Researcher: How does a small protein grip a site where strand backbone needs hydrogen-bond partners and greasy side chains sit among charged ones? The target is a GNAT acetyltransferase domain-containing protein from Bacillota, and the binder is a 66-residue minibinder.

Target sequence: MVGSRIIGSVRAYEENNTCKVGKLIVHPDYENKGIATRLMSELEARFQHCKRYELYTGFKSERNLYLYDKLGYRKFKTIEVHDHLSFVYLEKYR

Starting binder: MSEFQRKMIEDIMNKNYEKEIWINLWYTKNGKSLRVISGKVSDPEILSDNRIRFKVDGEEYLMIIP

In silico complex, binder last:
């Protein structure tokens, strides 16, 4: 498909009945237009057999934290990698 | 190269996770249709700073990263 434009993506794999979600990317011109919600919805439908969904994001990633909270994800741990870098891990049970 | 272009190229060129499912939203050339592709990514190739070729479940795609 020549000339088609990618505007967002997300990845996942399954490990022990947990869907490990990662790499949610949305083009900045399409922020706040439901693209991230659509991507997460498609991903969760593709992995609807999983009992648990897990992801992480940077501690300061306020937009992502807001999105995941609205989608029913809840924080379950925070890991400090460096003095200025922490990752927040979130999970959702089915 | 924009930040979005850099992130997308790095993501698509990631050589790990043969079992990963990739879900992608894209607009057709005329900009009227939003489409979804999902599956396993393989054979990625950077053609320029805004053009990339890859396969999803064996089907080839040539896309622009805006």
């Amino acid at each position: 498909m020549v000339g088609s434009r990618i505007i967002g993506s997300v990845r996942a794999y399954e490990e022990n009945n947990t869907c490990k979600v990662g790499k949610l990317i949305v083009h900045p011109d399409y922020e706040n237009k439901g693209i991230a919600t659509r991507l997460m919805s498609e991903l969760e439908a593709r992995f609807q057999h999983c009992k648990r969904y897990e992801l992480y994001t940077g501690f300061k990633s306020e937009r992502n934290l807001y999105l995941y909270d609205k989608l029913g994800y809840r924080k379950f741990k925070t890991i400090e990698v460096h003095d200025h870098l922490s990752f927040v891990y979130l999970e959702k049970y089915r | 190269m924009s930040e979005f272009q850099r992130k997308m190229i790095e993501d698509i060129m990631n050589k790990n996770y043969e079992k990963e499912i990739w879900i992608n939203l894209w607009y057709t050339k005329n900009g009227k249709s939003l489409r979804v592709i999902s599956g396993k990514v393989s054979d990625p190739e950077i053609l320029s700073d805004n053009r990339i070729r890859f396969k999803v479940d064996g089907e080839e795609y040539l896309m622009i990263i805006p």

Modeller: The binder's first and fifth strands pair with the target's backbone, while its helix lies against target Ile25 and nearby residues. Every structure and binding change here is a computational prediction, not an observation. Each candidate is compared with the parent, the best design so far.

Researcher: Is predicted binding stronger or weaker with I21R+Y27H?

Modeller: Neither; about equal. Both first-strand positions keep their backbone hydrogen bonds, which may explain the tolerance, although Arg21 brings like charge near target Arg46 and His27 gives up contact with target Ile7 and Tyr30. The parent stays.

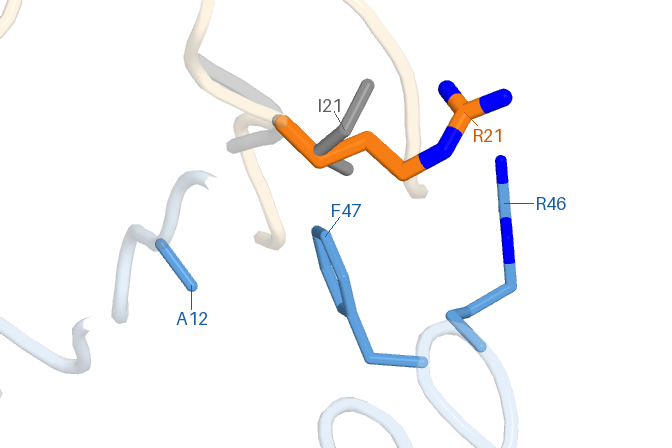
I21R beside target Ala12, Arg46 and Phe47, with the old side chain gray, the new one orange and target residues blue. In every panel, a dashed line is a polar contact in that particular model; the description keeps to bonds found in a majority of the models.

Researcher: Is modelled binding preserved, improved or reduced following Y17Q+W26F?

Modeller: Improved, so this becomes the parent. On the first strand, Phe26 meets target Met1 and Ser4 as tryptophan did. In the loop, Gln17 only grazes target Tyr13, where tyrosine had no steady partner. These contacts don't explain the gain.

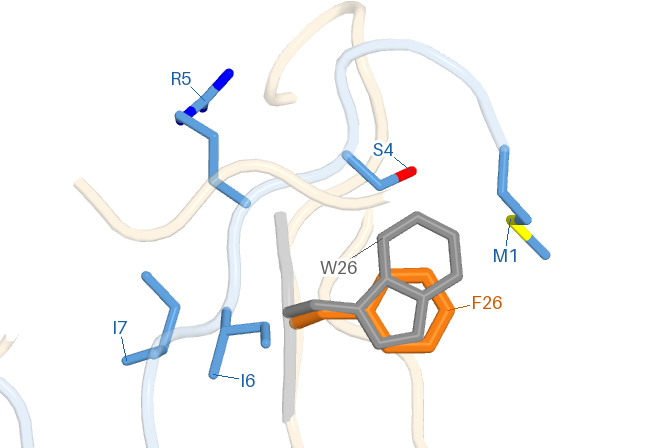
W26F with target Met1, Ser4, Arg5, Ile6 and Ile7.

Researcher: Would you rate L25A+Y61F positive, negative or null for predicted affinity?

Modeller: Null, most likely. Ala25 no longer reaches target Arg38, but still touches target Leu39 and pairs with the target backbone at Ile7 and Gly8, which needs no long side chain. Phe61, on the fifth strand, keeps tyrosine's contact with target Met1.

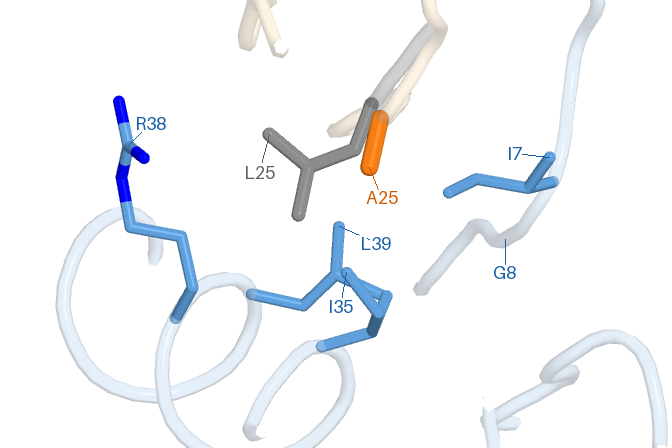
L25A with target Ile7, Gly8, Ile35, Arg38 and Leu39.

Researcher: Which way does computed affinity move with M8H+D11Q?

Modeller: Nowhere; it stays put. In the helix, His8 keeps most of methionine's contacts, while Gln11 loses aspartate's salt bridge to target Arg11. Both now hydrogen-bond to target Ser9, so new polar contacts may offset the lost charge pairing.

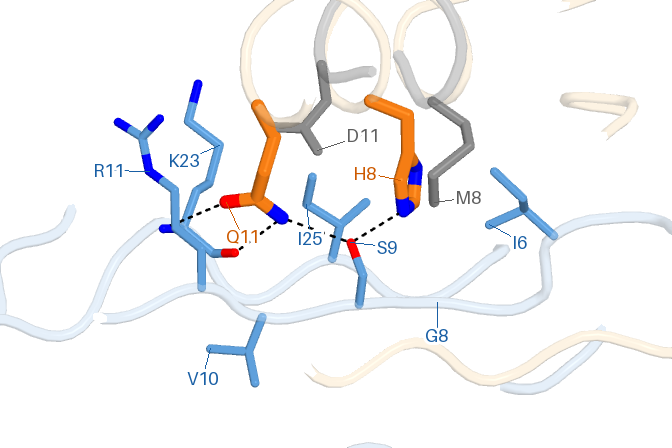
M8H+D11Q with target Ile6, Ser9, Arg11, Lys23 and Ile25.

Researcher: Is K19M+N24S+I52V+I64P predicted to strengthen or weaken binding?

Modeller: To weaken it greatly. Proline has no amide hydrogen, and Pro64 loses the fifth strand's backbone bond to target Ser4. Ser24 loosens contact with target Ile6, which Val52 scarcely reaches. Met19 takes over the bond to target Ala12 from binder Ile21, and binder Ile23 unpairs from target Val10. Disrupted strand pairing is a plausible cause, though no substitution is isolated.

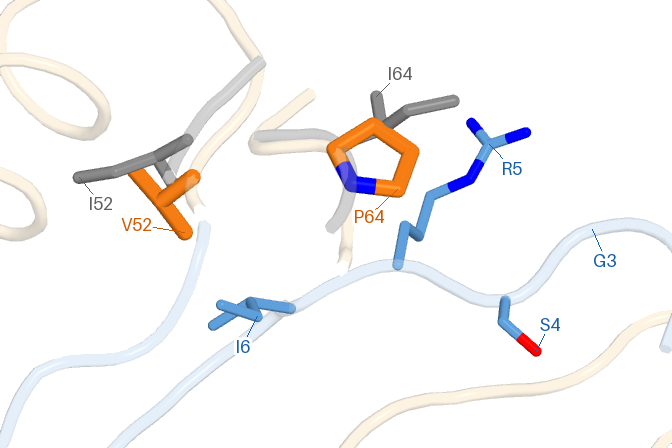
I52V+I64P with target Gly3, Ser4, Arg5 and Ile6.

Researcher: Stronger or weaker: which describes the expected binding of I12N+I52S?

Modeller: Much weaker, with no reliably predicted placement on the target. Ile12 in the helix only brushes target Ile6 and Arg11, and Ile52 on the fourth strand has no steady target partner. Making both polar may undermine the binder's own fold.

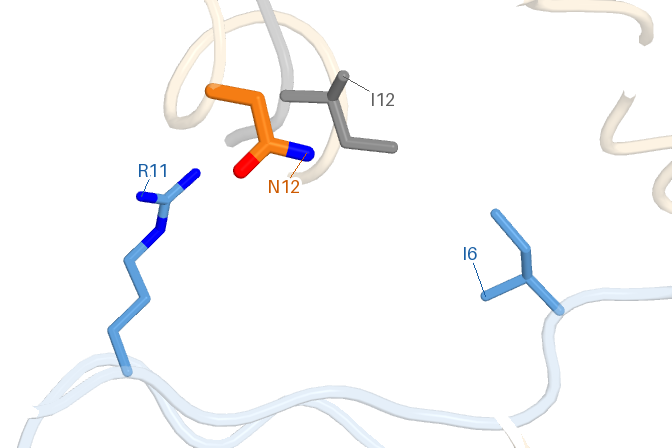
I12N laid onto the parent's pose, with target Ile6 and Arg11.

Researcher: Does W22F+L25V+Y27F+M63I preserve, improve or reduce predicted binding?

Modeller: It reduces it. Phe22 loses target Ser9, Val25 trades target Arg38 for Ile7, and Ile63 loses target Ser4, while Phe27 keeps tyrosine's contacts. Binder Asp11 also drops a hydrogen bond to target Arg11. Several small losses may add up.

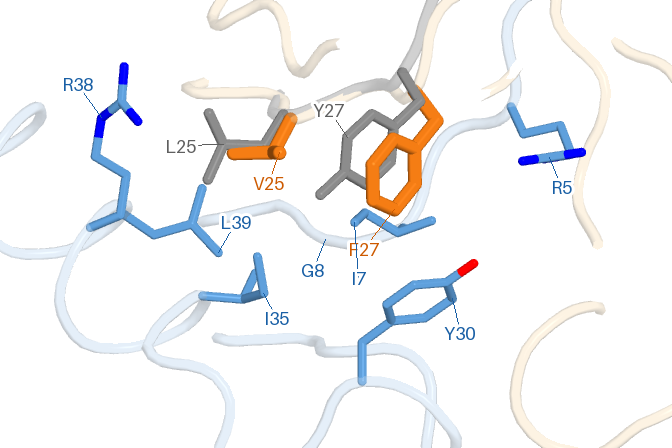
L25V+Y27F with target Arg5, Ile7, Tyr30, Arg38 and Leu39.

Researcher: Is F4W+K19W positive, negative or null for modelled affinity?

Modeller: Strongly negative, most likely. In the helix, Trp4 keeps most of phenylalanine's partners but loses target Ile6. Loop residue 19 moves from target Tyr13 toward Arg11 and Lys23, and binder Glu20 loses its salt bridge to target Arg11. Either bulky ring could be crowding the interface.

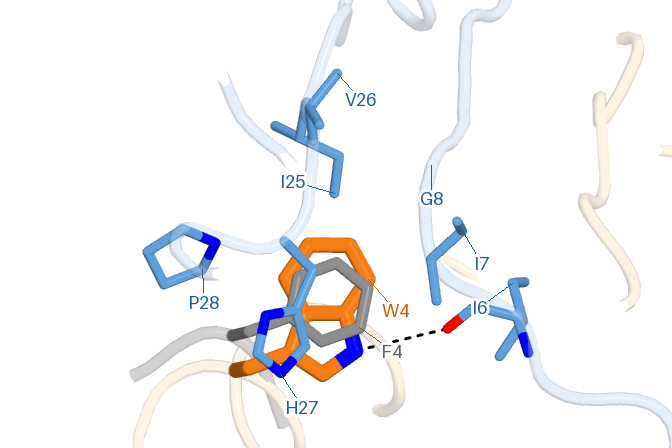
F4W with target Ile6, Ile7, Ile25, Val26, His27 and Pro28.

Researcher: Where does predicted affinity go with D11S+L25V?

Modeller: It stays about level, although the pose shifts. Ser11 keeps a hydrogen bond to target Arg11 without the salt bridge. Val25 touches target Ile6 instead of pairing with Ile7 and Gly8. New contacts from binder Ile21 to target Arg11 and Tyr13 may compensate.

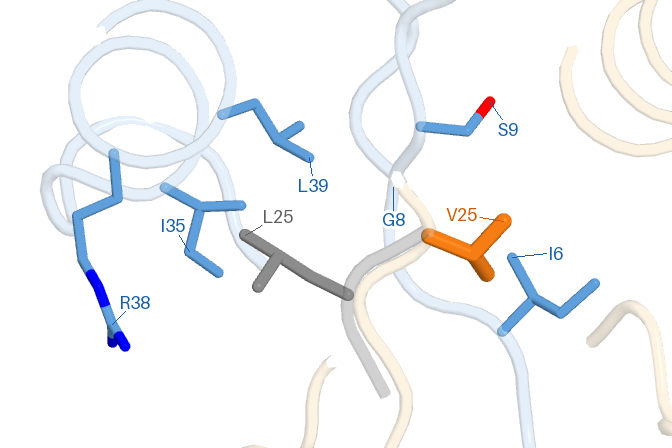
L25V with target Ile6, Gly8, Ser9, Arg38 and Leu39.

Researcher: Is K7W+E20Y+V41K+I64L expected to strengthen or weaken binding?

Modeller: Neither. Trp7 rests more fully against target Ile25 than lysine does, Tyr20 exchanges a salt bridge to target Arg11 for packing, and Lys41 finds no steady partner. Leu64 reproduces isoleucine's backbone bonds and its contacts with target Gly3 and Arg5. Gains and losses seem to balance.

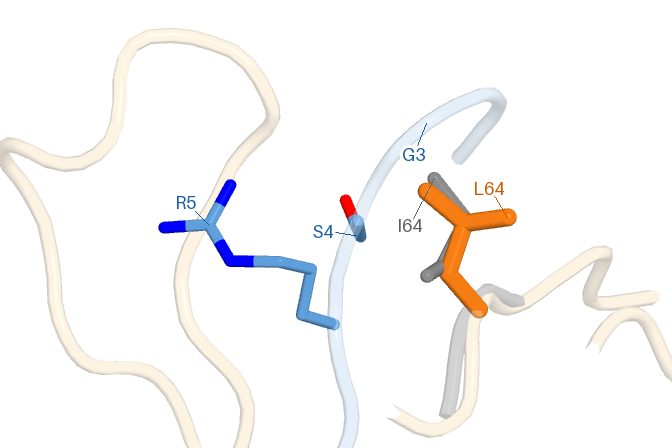
I64L with target Gly3, Ser4 and Arg5.

Researcher: Is the N24A+T28D candidate's computed binding stronger or weaker?

Modeller: Stronger, and it becomes the parent. On the first strand, Ala24 sits against target Ser9, whereas asparagine met target Ile6. Loop residue 28 remains at the fringe, near target Arg5, and binder Asp11 gains a salt bridge to target Lys23. A snugger fit at 24 or negative charge near the arginine could help, but the two aren't separated.

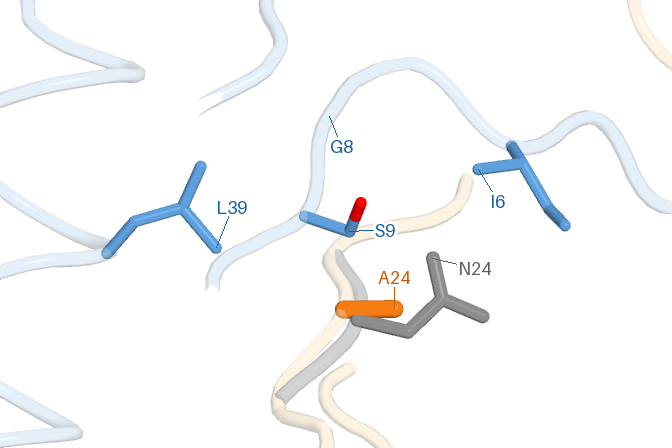
N24A with target Ile6, Gly8, Ser9 and Leu39.

Researcher: Following F4Y+A24T, is predicted binding preserved, improved or reduced?

Modeller: Preserved. Tyr4 retains the ring's contacts with target Ile7 and Ile25 through Pro28, and Thr24 stays against target Ser9. Both hydroxyls add hydrogen bonds to the target backbone, perhaps only repaying the cost of leaving water.

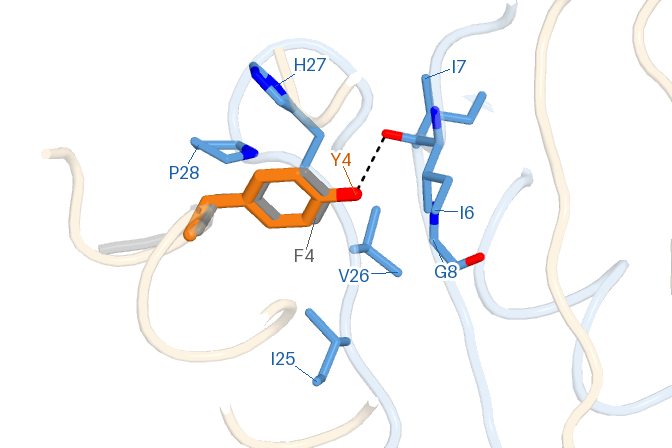
F4Y with target Ile6, Ile7, Gly8, Ile25 and Pro28.

Researcher: How does K29Q+I64N rate for expected affinity: positive, negative or null?

Modeller: Null, most likely. Loop residue Gln29 keeps target Gly3 but loses Val2. Asn64 preserves isoleucine's contacts and adds hydrogen bonds to the backbone of target Gly3 and Ser4, suggesting that this position needn't be hydrophobic.

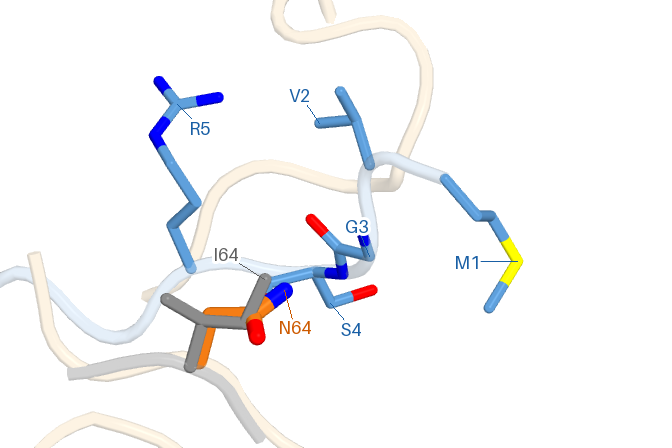
I64N with target Met1 through Arg5.

Researcher: In which direction does F4L+I64M move modelled affinity?

Modeller: Sharply downward. Leu4 reaches only target His27 and Pro28, losing Ile7, Ile25 and Val26. Met64 keeps its backbone bonds but no longer lies against target Gly3 and Arg5. Losing the broad aromatic face may be costly, though position 64 could share the blame.

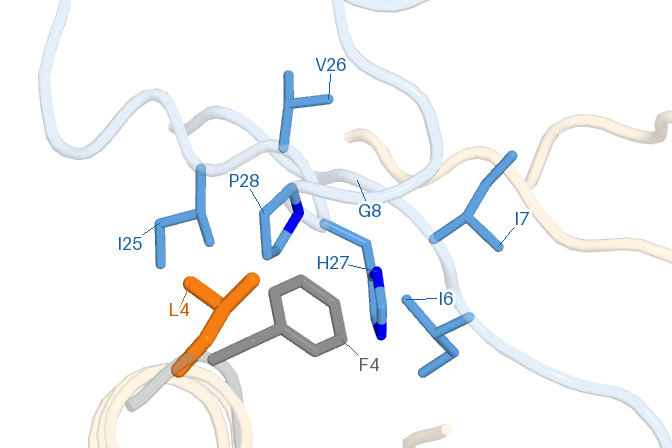
F4L with target Ile7, Ile25, Val26, His27 and Pro28.

Researcher: Is Q17Y+W22F+K29E+L62R predicted to strengthen or weaken binding?

Modeller: To strengthen it, making this candidate the parent. Tyr17 spans target Arg11 and Lys23, where glutamine meets only the arginine. Phe22 keeps target Ser9 and Arg11 but loses Ile6, Glu29 keeps Gly3 but loses Val2, and Arg62, like leucine, just skims target Ser4. Binder Ser38 gains a hydrogen bond to target Arg46. The added contacts may outweigh the salt bridges lost by binder Asp11 and Glu20, but no single substitution can take the credit.

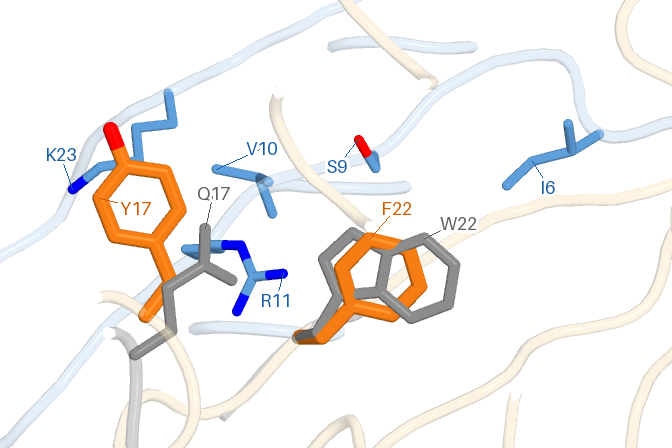
Q17Y+W22F with target Ile6, Ser9, Val10, Arg11 and Lys23.

Researcher: Is predicted binding stronger or weaker for E29K+S38A?

Modeller: About equal, so the parent stays. Residue 29 touches target Gly3 with either charge. On the second strand, Ala38 replaces the hydrogen bond to target Arg46 with simple contact, suggesting that the bond contributes little.

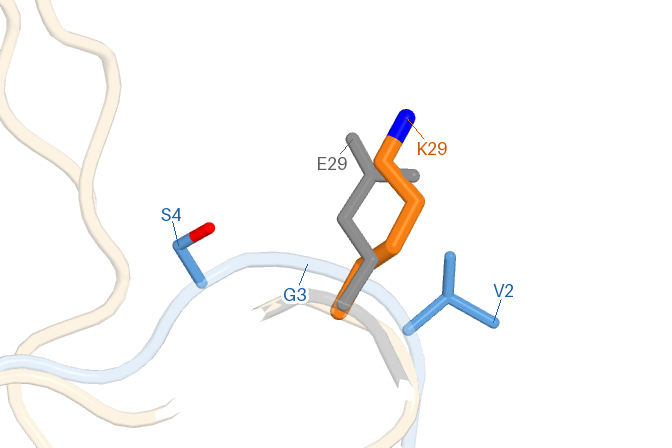
E29K with target Val2, Gly3 and Ser4.

Researcher: Which design ranks highest overall?

Modeller: The one carrying W22F+N24A+W26F+T28D+K29E+L62R, with position 17 back at tyrosine. Its predicted binding is far better than the starting design's, and its interface is modelled with confidence.

Final binder: MSEFQRKMIEDIMNKNYEKEIFIALFYDENGKSLRVISGKVSDPEILSDNRIRFKVDGEEYRMIIP

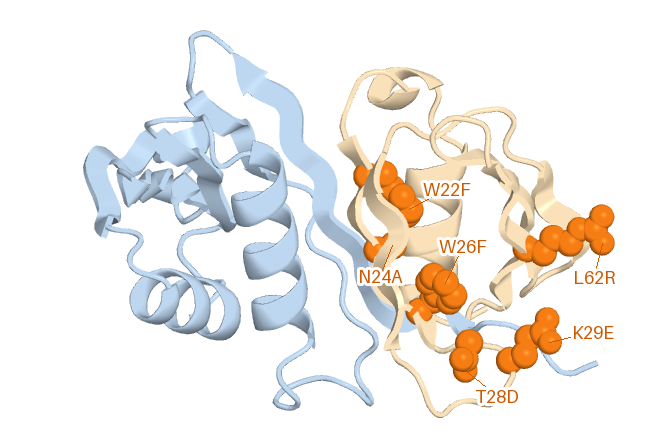
The whole final complex, with the target pale blue, the binder pale orange and side chains that differ from the start as orange spheres.

Researcher: What does this target want from a binder?

Modeller: The predictions favor backbone pairing on both sides of the target's N-terminal stretch: binder residues 21, 23, 25 and 27 along target Arg5 to Ala12, and binder residue 64 against target Ser4 and Ile6. The first strand presents mostly hydrophobic side chains, though positions 21, 25 and 27 tolerate some variety. Isoleucine, leucine or asparagine suits 64.

They also favor phenylalanine or tyrosine at binder position 4, spanning target Ile7 and Ile25 through Pro28, and a small alanine or threonine at 24. The best design sets Tyr17 and Phe22 against target Arg11, and Phe26 against target Ser4. Extra hydrogen bonds alone promise little.

The changes to avoid come from combined substitutions, so each is a caution: leucine or tryptophan at binder position 4, tryptophan at 19, proline or methionine at 64, and polar replacements for Ile12 and Ile52, which probably support the fold.